The starting design is a 64-residue helical minibinder that rests its first and third helices against the hydrolase YdeN from Bacillota. All structures here are computed, as is every verdict on whether a mutation helps, harms or maintains binding.

Target sequence: MNKQAQDKNGYILHGFDASSTRHWFPWLNKFLTDKGAITESIDMPTPAQPDCRTWLSFLSERITRISSNTYFVAHSLGCITTLRYLQTLGAPIGGVVLVSGFDQPIPGFSFLDAFTATSLDYDLLSRIIPNRAVVSAMDDPIVPHEFSRSFAERFDAVFYETKTGGHYLDADGVTTLPIVADVLSRMMK

Starting design: MSEAERRVRAAMAFLLRAVATQYRAAGGDPDDGLDALVEFMSDDELEFFRRLVRRYERARRARQ

Structure prediction before any mutation:
């Protein structure tokens, strides 16, 4: 068995009203651990009542391993949270894979608008995050795929699109997500 | 059930969980029924609901 990610570490961040045990997160965690990475899927505080400041403060206390061998995978609301955290930290990392990501208000979910209220410093972020990917499903009824495409363009990230998958939830039937594993594996080489 | 109908059902459940969360955060009683949640929905959430209904209708017509 090839331990391709032996010197790498990873963090998996969920979105609104989720947890480390939902959707494809356990599958991805096992995939990375099987390849030798030290991976953590993080349970954010009050996931059903997310607060941007609280989530950022929690990450700053929880995350202790940051280096050029560090990778983040995030879903939905977790995507912008990850970028805000990394911007505040300002330290170089290896890369990010941002699934169903957005950086603008989502119609129908205005209670989340605090997360997108201030612009990101994409010049800084692109300097400290050399490997950048955004993944979106064309049929996502919650975060329109064009929002994820525009997010990827502003972030200067490689944009990957699947024809189906919805919001990549358990309820969408998504408990594995091979495109994310493939993209991440290529980044970690 | 078609993939399109699955997406609408998943999104509807997601919306209803979001409404319930906001209701409780605003001091709503967790023992209140569905009528209270529907009455609490914002215009923004109602418009999202309307878009889901239209998406569902398209998916059903495509199966005919």
């Amino acid at each position: 068995m090839n331990k391709q990610a032996q010197d790498k570490n990873g963090y998996i961040l969920h979105g609104f009203d989720a947890s480390s045990t939902r959707h494809w997160f356990p599958w991805l965690n096992k995939f990375l651990t099987d390849k030798g990475a030290i991976t953590e899927s993080i349970d954010m505080p009050t996931p059903a009542q997310p607060d941007c400041r609280t989530w950022l403060s929690f990450l700053s206390e929880r995350i202790t391993r940051i280096s050029s061998n560090t990778y983040f995978v995030a879903h939905s609301l977790g995507c912008i949270t990850t970028l805000r955290y990394l911007q505040t930290l300002g330290a170089p990392i290896g890369g990010v894979v941002l699934v169903s990501g957005f950086d603008q208000p989502i119609p129908g979910f205005s209670f989340l608008d605090a997360f997108t209220a201030t612009s990101l410093d994409y010049d800084l972020l692109s300097r400290i995050i050399p490997n950048r990917a955004v993944v979106s499903a064309m049929d996502d009824p919650i975060v329109p795929h064009e929002f994820s495409r525009s997010f990827a363009e502003r972030f200067d990230a490689v944009f990957y699109e699947t024809k189906t998958g919805g919001h990549y939830l358990d309820a969408d039937g998504v408990t594995t997500l091979p495109i994310v594993a493939d993209v991440l594996s290529r980044m970690m080489k | 059930m078609s993939e399109a109908e699955r997406r609408v059902r998943a999104a509807m459940a997601f919306l209803l969980r979001a409404v319930a969360t906001q209701y409780r955060a605003a001091g709503g009683d967790p023992d209140d029924g569905l009528d209270a949640l529907v009455e609490f929905m914002s215009d923004d959430e109602l418009e999202f609901f309307r878009r889901l209904v239209r998406r569902y209708e398209r998916a059903r017509r495509a199966r005919q």

On binder helix 1, Arg7 forms salt bridges with target Asp139 and Asp172, and Arg17 pairs with target Asp17. Between them, binder Ala11, Phe14 and Ala18 cover a hydrophobic patch made of target Phe16, Phe109, Phe111, Pro141 and Ile142. On helix 3, Asp44 and Phe48 meet the target loop around Gly108, while Arg55 hydrogen-bonds to the backbone of target Asp139.

## Variant 1: position 11

What does p.Ala11Leu, a larger side chain on helix 1, do?

Result: The variant is predicted to bind far worse, and the starting design remains the current lead. Ala11 sits against target Pro141 and Ile142, whereas the leucine variant cannot be placed reliably. There is probably little room beyond alanine's methyl group.

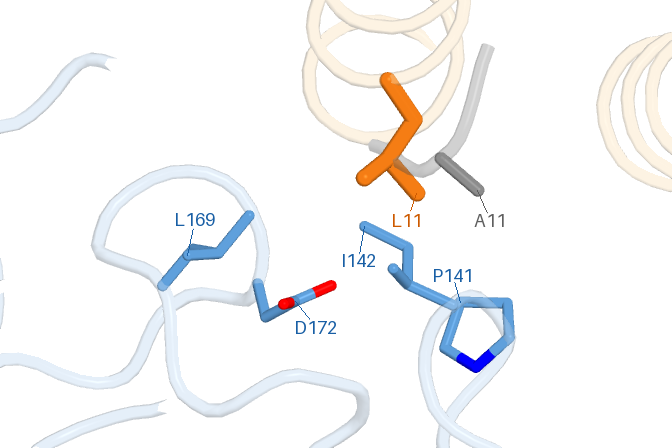
The p.Ala11Leu site, with the old side chain in gray, the new one in orange, and target Pro141, Ile142, Leu169 and Asp172 in blue. Throughout, dashed lines are the polar contacts of just the one model drawn; the text counts only contacts that most of the models share.

## Variant 2: position 15

How does the polar replacement p.Leu15Asn fare?

Result: It is predicted to impair binding and is dropped. Leu15 only grazes target Gly108 and Phe109, while asparagine hydrogen-bonds to the Gly108 backbone and lies against Phe109. These added contacts do not explain the loss, though asparagine's poor fit in helices might.

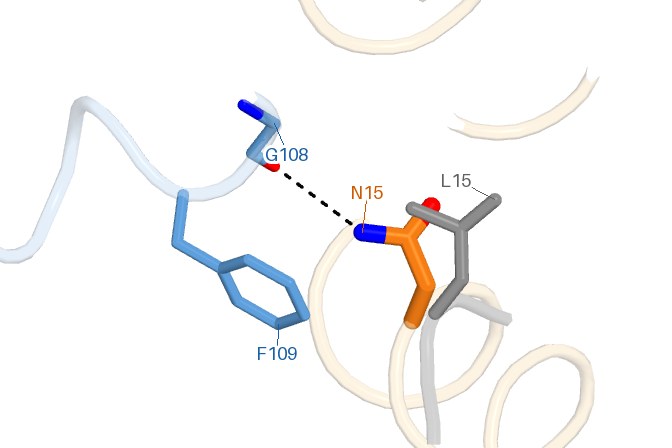
The p.Leu15Asn mutation beside target Gly108 and Phe109.

## Variant 3: position 48

What happens when p.Phe48Asp trades a ring on helix 3 for an acid?

Result: A far weaker binder is expected, so Phe48 stays. Its ring covers target Gly108, Phe109 and Ile142, and with aspartate no dependable binding arrangement emerges. Burying a charge against this largely nonpolar surface is likely costly.

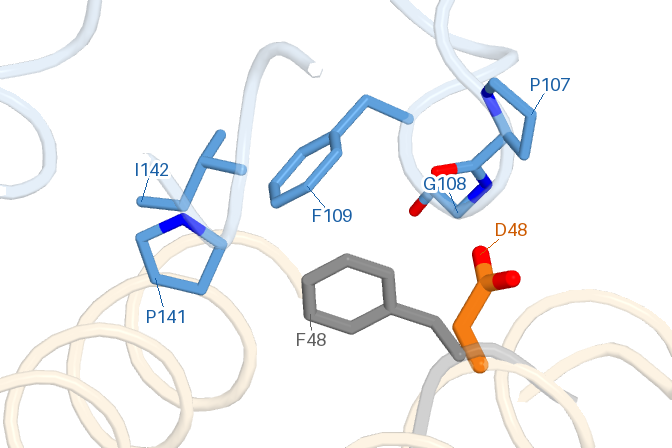
The p.Phe48Asp variant laid onto the earlier pose, with target Gly108, Phe109 and Ile142.

## Variant 4: positions 7, 14 and 48

What is the joint effect of p.Arg7Asn, p.Phe14Leu and p.Phe48His?

Result: Predicted binding is about the same, and the current lead stands. Asn7 loses arginine's salt bridges and touches only target Gly166. Leu14 keeps phenylalanine's partners, while His48 leaves target Phe109 and Ile142 and bonds to the Pro107 backbone. Binder Glu3 also gains a hydrogen bond to target Thr164, so gains and losses may cancel.

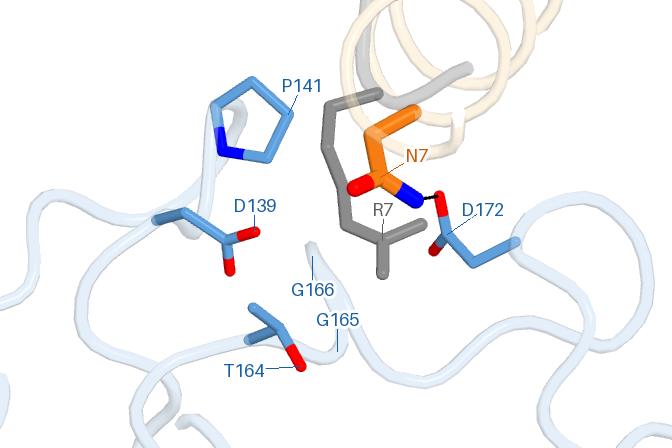
The p.Arg7Asn mutation near target Asp139, Gly166 and Asp172.

## Variant 5: positions 14 and 48

How does the design respond to p.Phe14Arg with p.Phe48Leu?

Result: It is predicted to bind far worse, and neither mutation is kept. Both phenylalanines touch target Phe109 and Ile142, and the variant has no trustworthy placement. A charge entering the hydrophobic patch is a plausible cause, but neither change is tested alone.

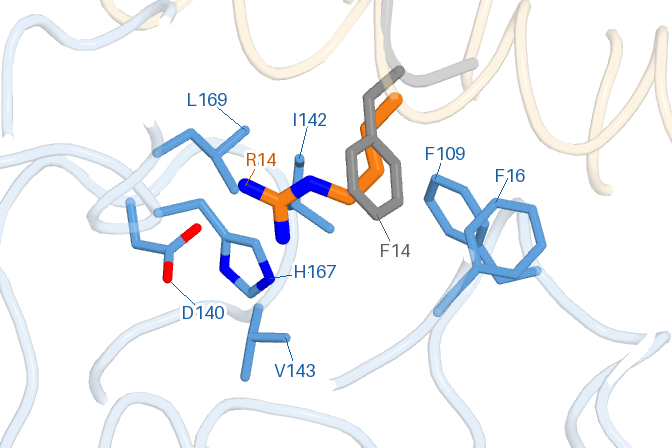
The p.Phe14Arg mutation overlaid on the earlier pose, with target Phe16, Phe109 and Ile142.

## Variant 6: position 14

What does p.Phe14Leu do by itself?

Result: It is predicted to improve binding, and this variant becomes the current lead. Leucine stays against target Phe16 and Phe109 but gives up Ile142. A smaller hydrophobic side chain may let the helix settle more comfortably than the rigid ring does.

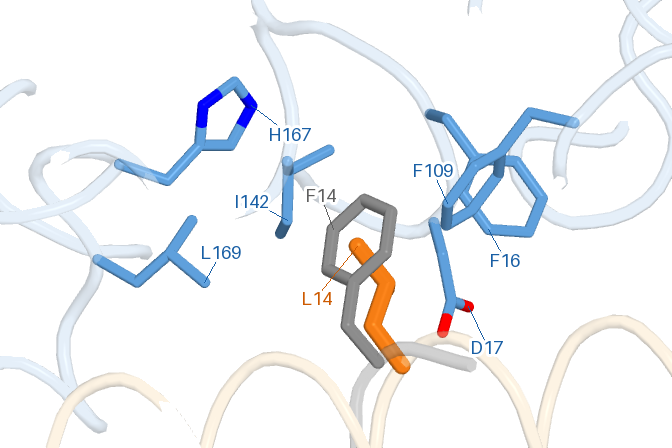
The p.Phe14Leu mutation among target Phe16, Phe109 and Ile142.

## Variant 7: position 7

What follows from exchanging arginine for a compact ring with p.Arg7His?

Result: The variant is expected to be a stronger binder, so His7 is carried forward. The salt bridges to target Asp139 and Asp172 disappear, but histidine hydrogen-bonds to Asp172 and still lies against Pro141, Gly165 and Gly166. Fit may matter more than charge here, since water competes for exposed salt bridges.

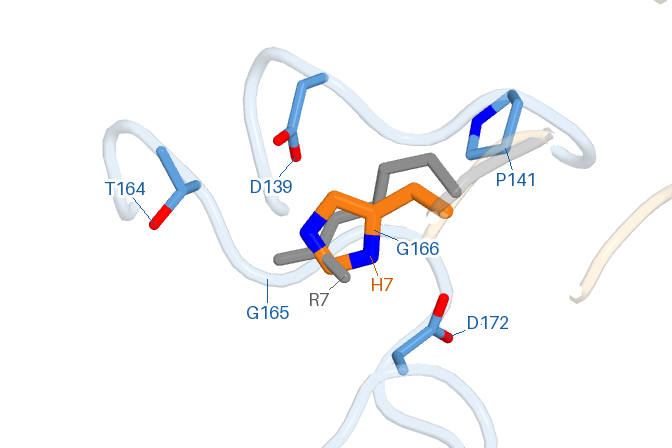
The p.Arg7His mutation with target Asp139, Pro141, Gly165, Gly166 and Asp172.

## Variant 8: position 44

How does p.Asp44Tyr on helix 3 affect the design?

Result: Predicted binding is far worse, and Asp44 is retained. Aspartate hydrogen-bonds to the backbone of target Gly108, which tyrosine merely brushes. Binder His7 also loses target Pro141. Despite new contacts elsewhere on helix 1, a bulky ring seems a poor substitute for a short hydrogen-bond acceptor.

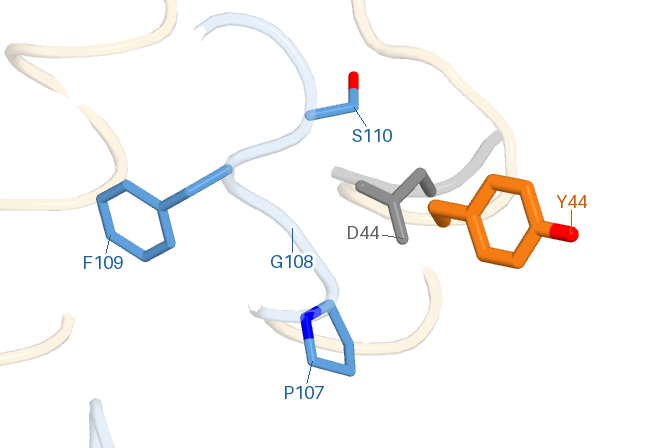
The p.Asp44Tyr mutation beside target Pro107, Gly108, Phe109 and Ser110.

## Variant 9: positions 45 and 48

What comes of pairing p.Glu45Gln with p.Phe48Tyr?

Result: The pair is predicted to bind better and joins the current lead. Tyr48 preserves the ring's contacts with target Pro107, Gly108 and Phe109 and adds a hydrogen bond to the Pro141 backbone. Binder Asp44 gains bonds to target Phe109 and Ser110, while position 45 remains peripheral. Tyrosine offers the clearer explanation, although its effect is not isolated.

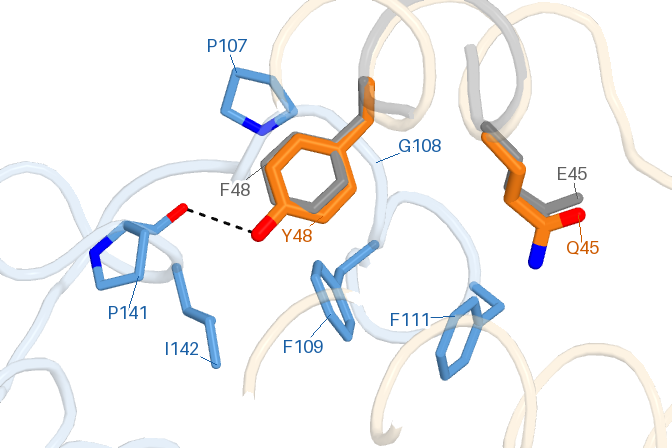
The p.Phe48Tyr and p.Glu45Gln mutations with target Gly108, Phe109, Phe111 and Pro141.

## Variant 10: positions 11 and 15

Where do p.Ala11Arg and p.Leu15Val take the design?

Result: They are predicted to impair binding severely, and both are discarded. The modelled complex is too uncertain to give contacts. Leu15 hardly reaches the target, whereas Ala11 faces target Pro141 and Ile142, so crowding by arginine would be consistent with variant 1.

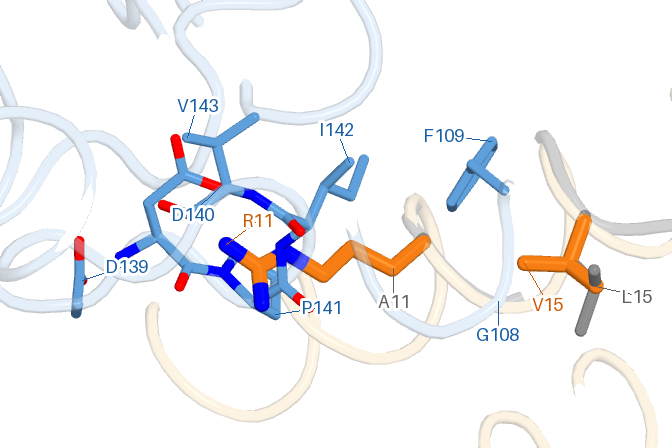
The p.Ala11Arg and p.Leu15Val mutations laid onto the earlier pose, with target Gly108, Pro141 and Ile142.

## Variant 11: position 7

What does p.His7Asn, one polar residue for another, change?

Result: This is expected to be a far weaker binder, so His7 stays. In the current lead, histidine hydrogen-bonds to target Asp139 and Asp172. Asparagine keeps the Asp139 bond but loses Asp172 and Gly165, suggesting that it is too small to span the site.

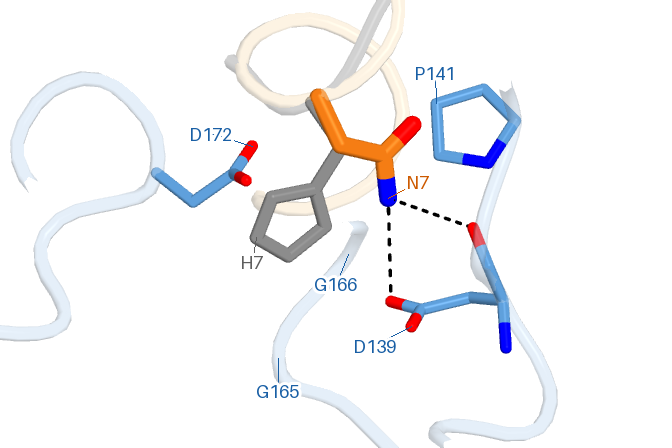
The p.His7Asn mutation near target Asp139, Gly165 and Asp172.

## Variant 12: positions 17 and 45

How do p.Arg17Pro and p.Gln45Met fare together?

Result: The variant is predicted to bind worse and is set aside. Met45 gains contact with target Phe111, but Pro17 forfeits the salt bridge to target Asp17. Proline also lacks the backbone hydrogen that a helix relies on, so it may distort helix 1.

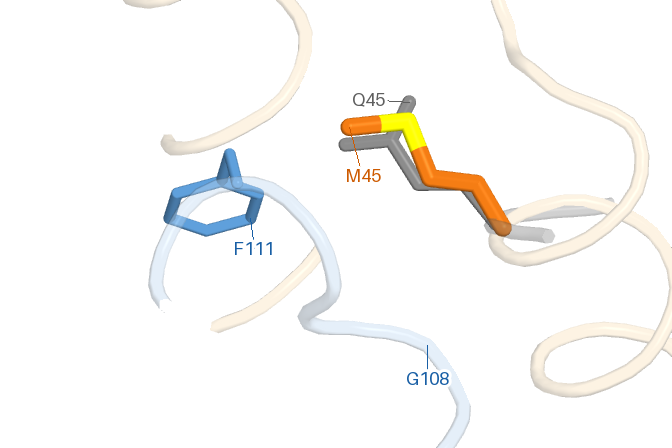
The p.Gln45Met mutation beside target Gly108 and Phe111.

## Variant 13: positions 21, 24 and 55

What happens with p.Thr21Val, p.Arg24Glu and p.Arg55Met?

Result: Predicted binding is essentially unchanged, and none is adopted. Valine, shaped like threonine, still meets target Ala48 and Gln49, and position 24 makes no lasting contact either way. Met55 keeps target Pro141 but loses the bond to the Asp139 backbone, which appears dispensable in this combination.

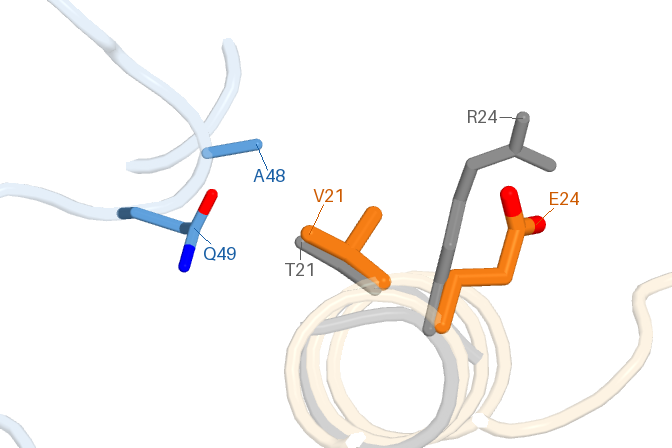
The p.Thr21Val and p.Arg24Glu mutations with target Ala48 and Gln49.

## Variant 14: positions 7, 18 and 25

What do p.His7Asp, p.Ala18Ser and p.Ala25Leu do as a set?

Result: A far weaker binder is expected, and the current lead holds. No reliable pose emerges. Asp7 could repel target Asp139 and Asp172, and Ser18 would bring a hydroxyl against target Phe16 and Phe111. Ala25 only skims target Gln49, but the three effects cannot be separated.

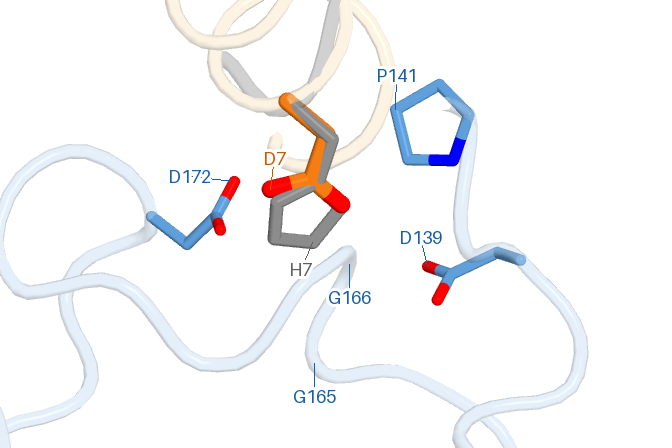
The p.His7Asp mutation overlaid on the earlier pose, with target Asp139 and Asp172.

## Variant 15: positions 9, 14 and 45

How does the combination of p.Arg9Leu, p.Leu14Val and p.Gln45Glu compare?

Result: It is predicted to improve binding and becomes the current lead. Val14 touches target Ile142 as well as Phe16 and Phe109, although binder His7, Thr21 and Gln22 shed some contact. Position 9 stays off the interface, and the restored Glu45 is marginal. Valine may seat the helix better, but the credit belongs to the set.

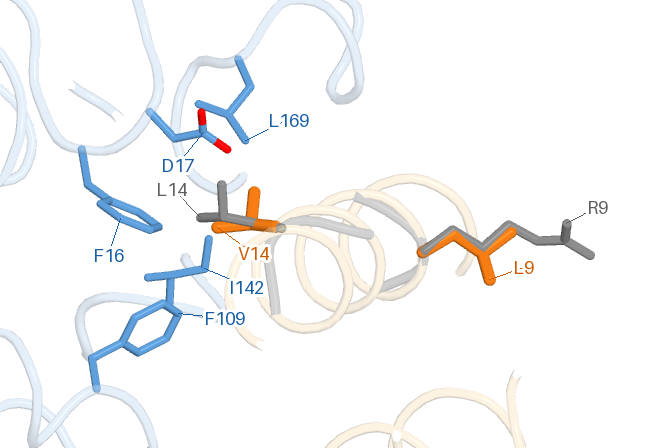
The p.Leu14Val and p.Arg9Leu mutations with target Phe16, Phe109 and Ile142.

## Variant 16: positions 7 and 48

What is the effect of p.His7Asn together with p.Tyr48Ile?

Result: The variant is predicted to bind worse, so both are dropped. Asn7 bonds to target Asp139 instead of Asp172. Ile48 loses target Phe109 and the bond to Pro141, and binder Asp44 loses its bonds to the backbone of target Phe109 and Ser110. Both helices seem to loosen their hold.

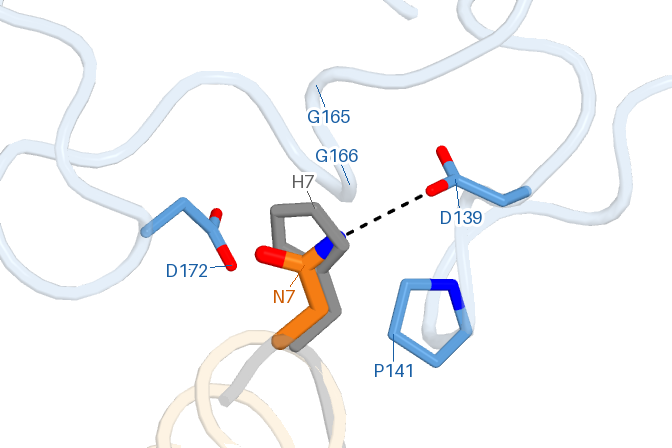
The p.His7Asn mutation with target Asp139, Gly166 and Asp172.

## Variant 17: position 50

What does the charge reversal p.Arg50Glu on helix 3 do?

Result: Binding is expected to stay about level, and Arg50 remains. Neither side chain steadily engages the target, which probably explains why the charge matters so little.

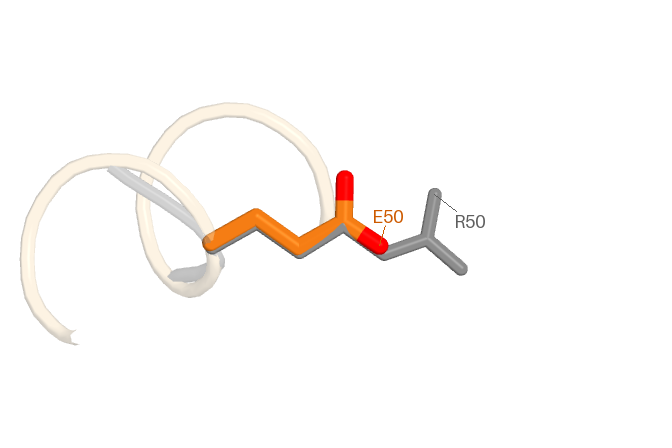
The p.Arg50Glu mutation, with no target residue near enough to be drawn.

## Variant 18: position 14

How does the design respond to the aromatic replacement p.Val14Trp?

Result: It is predicted to bind far worse, and Val14 is kept. Tryptophan retains target Phe16, Phe109 and Ile142 and also reaches His167 and Leu169, while binder Asp44 loses a hydrogen bond to target Ser110. The bulk may push the binder out of position, so wider contact need not mean a better fit.

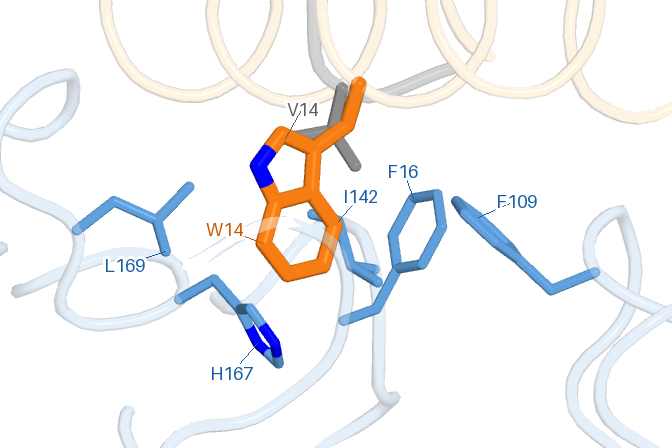
The p.Val14Trp mutation among target Phe16, Phe109, Ile142, His167 and Leu169.

## What the predictions favor

The best design is variant 15, which is predicted to bind far better than the start. It differs from that design by p.Arg7His, p.Arg9Leu, p.Phe14Val and p.Phe48Tyr.

Final design: MSEAERHVLAAMAVLLRAVATQYRAAGGDPDDGLDALVEFMSDDELEYFRRLVRRYERARRARQ

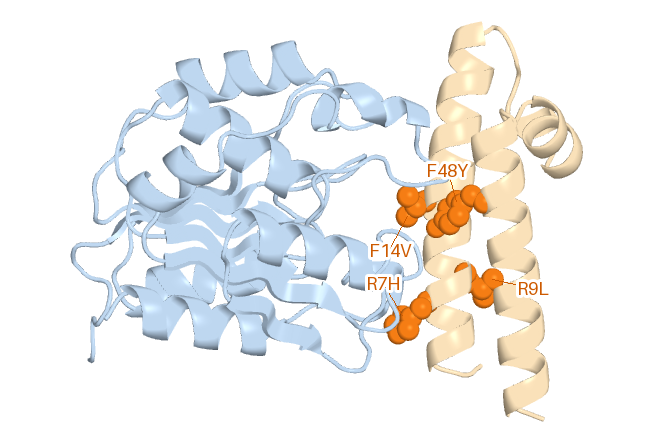
The final complex, with the target in pale blue, the binder in pale orange and the side chains that differ from the start as orange spheres.

On helix 1, the predictions favor compact nonpolar side chains over the target's hydrophobic patch: alanine at 11, valine or leucine at 14, and probably alanine at 18. At position 7 they favor histidine, which lies against target Gly165 and Gly166 and bonds to Asp172. Binder Arg17 seems worth keeping opposite target Asp17.

On helix 3, they favor Asp44 for its hydrogen bonds to target Gly108 through Ser110, and an aromatic ring at 48, where tyrosine also reaches the backbone of target Pro141. Binder positions 21, 24, 50 and 55 appear more tolerant.

The predictions argue against bulk at 11 or 44, tryptophan at 14, asparagine at 15 or in place of His7, and an acid at 48. Combined mutations also cast doubt on aspartate at 7, arginine at 14 and proline within helix 1.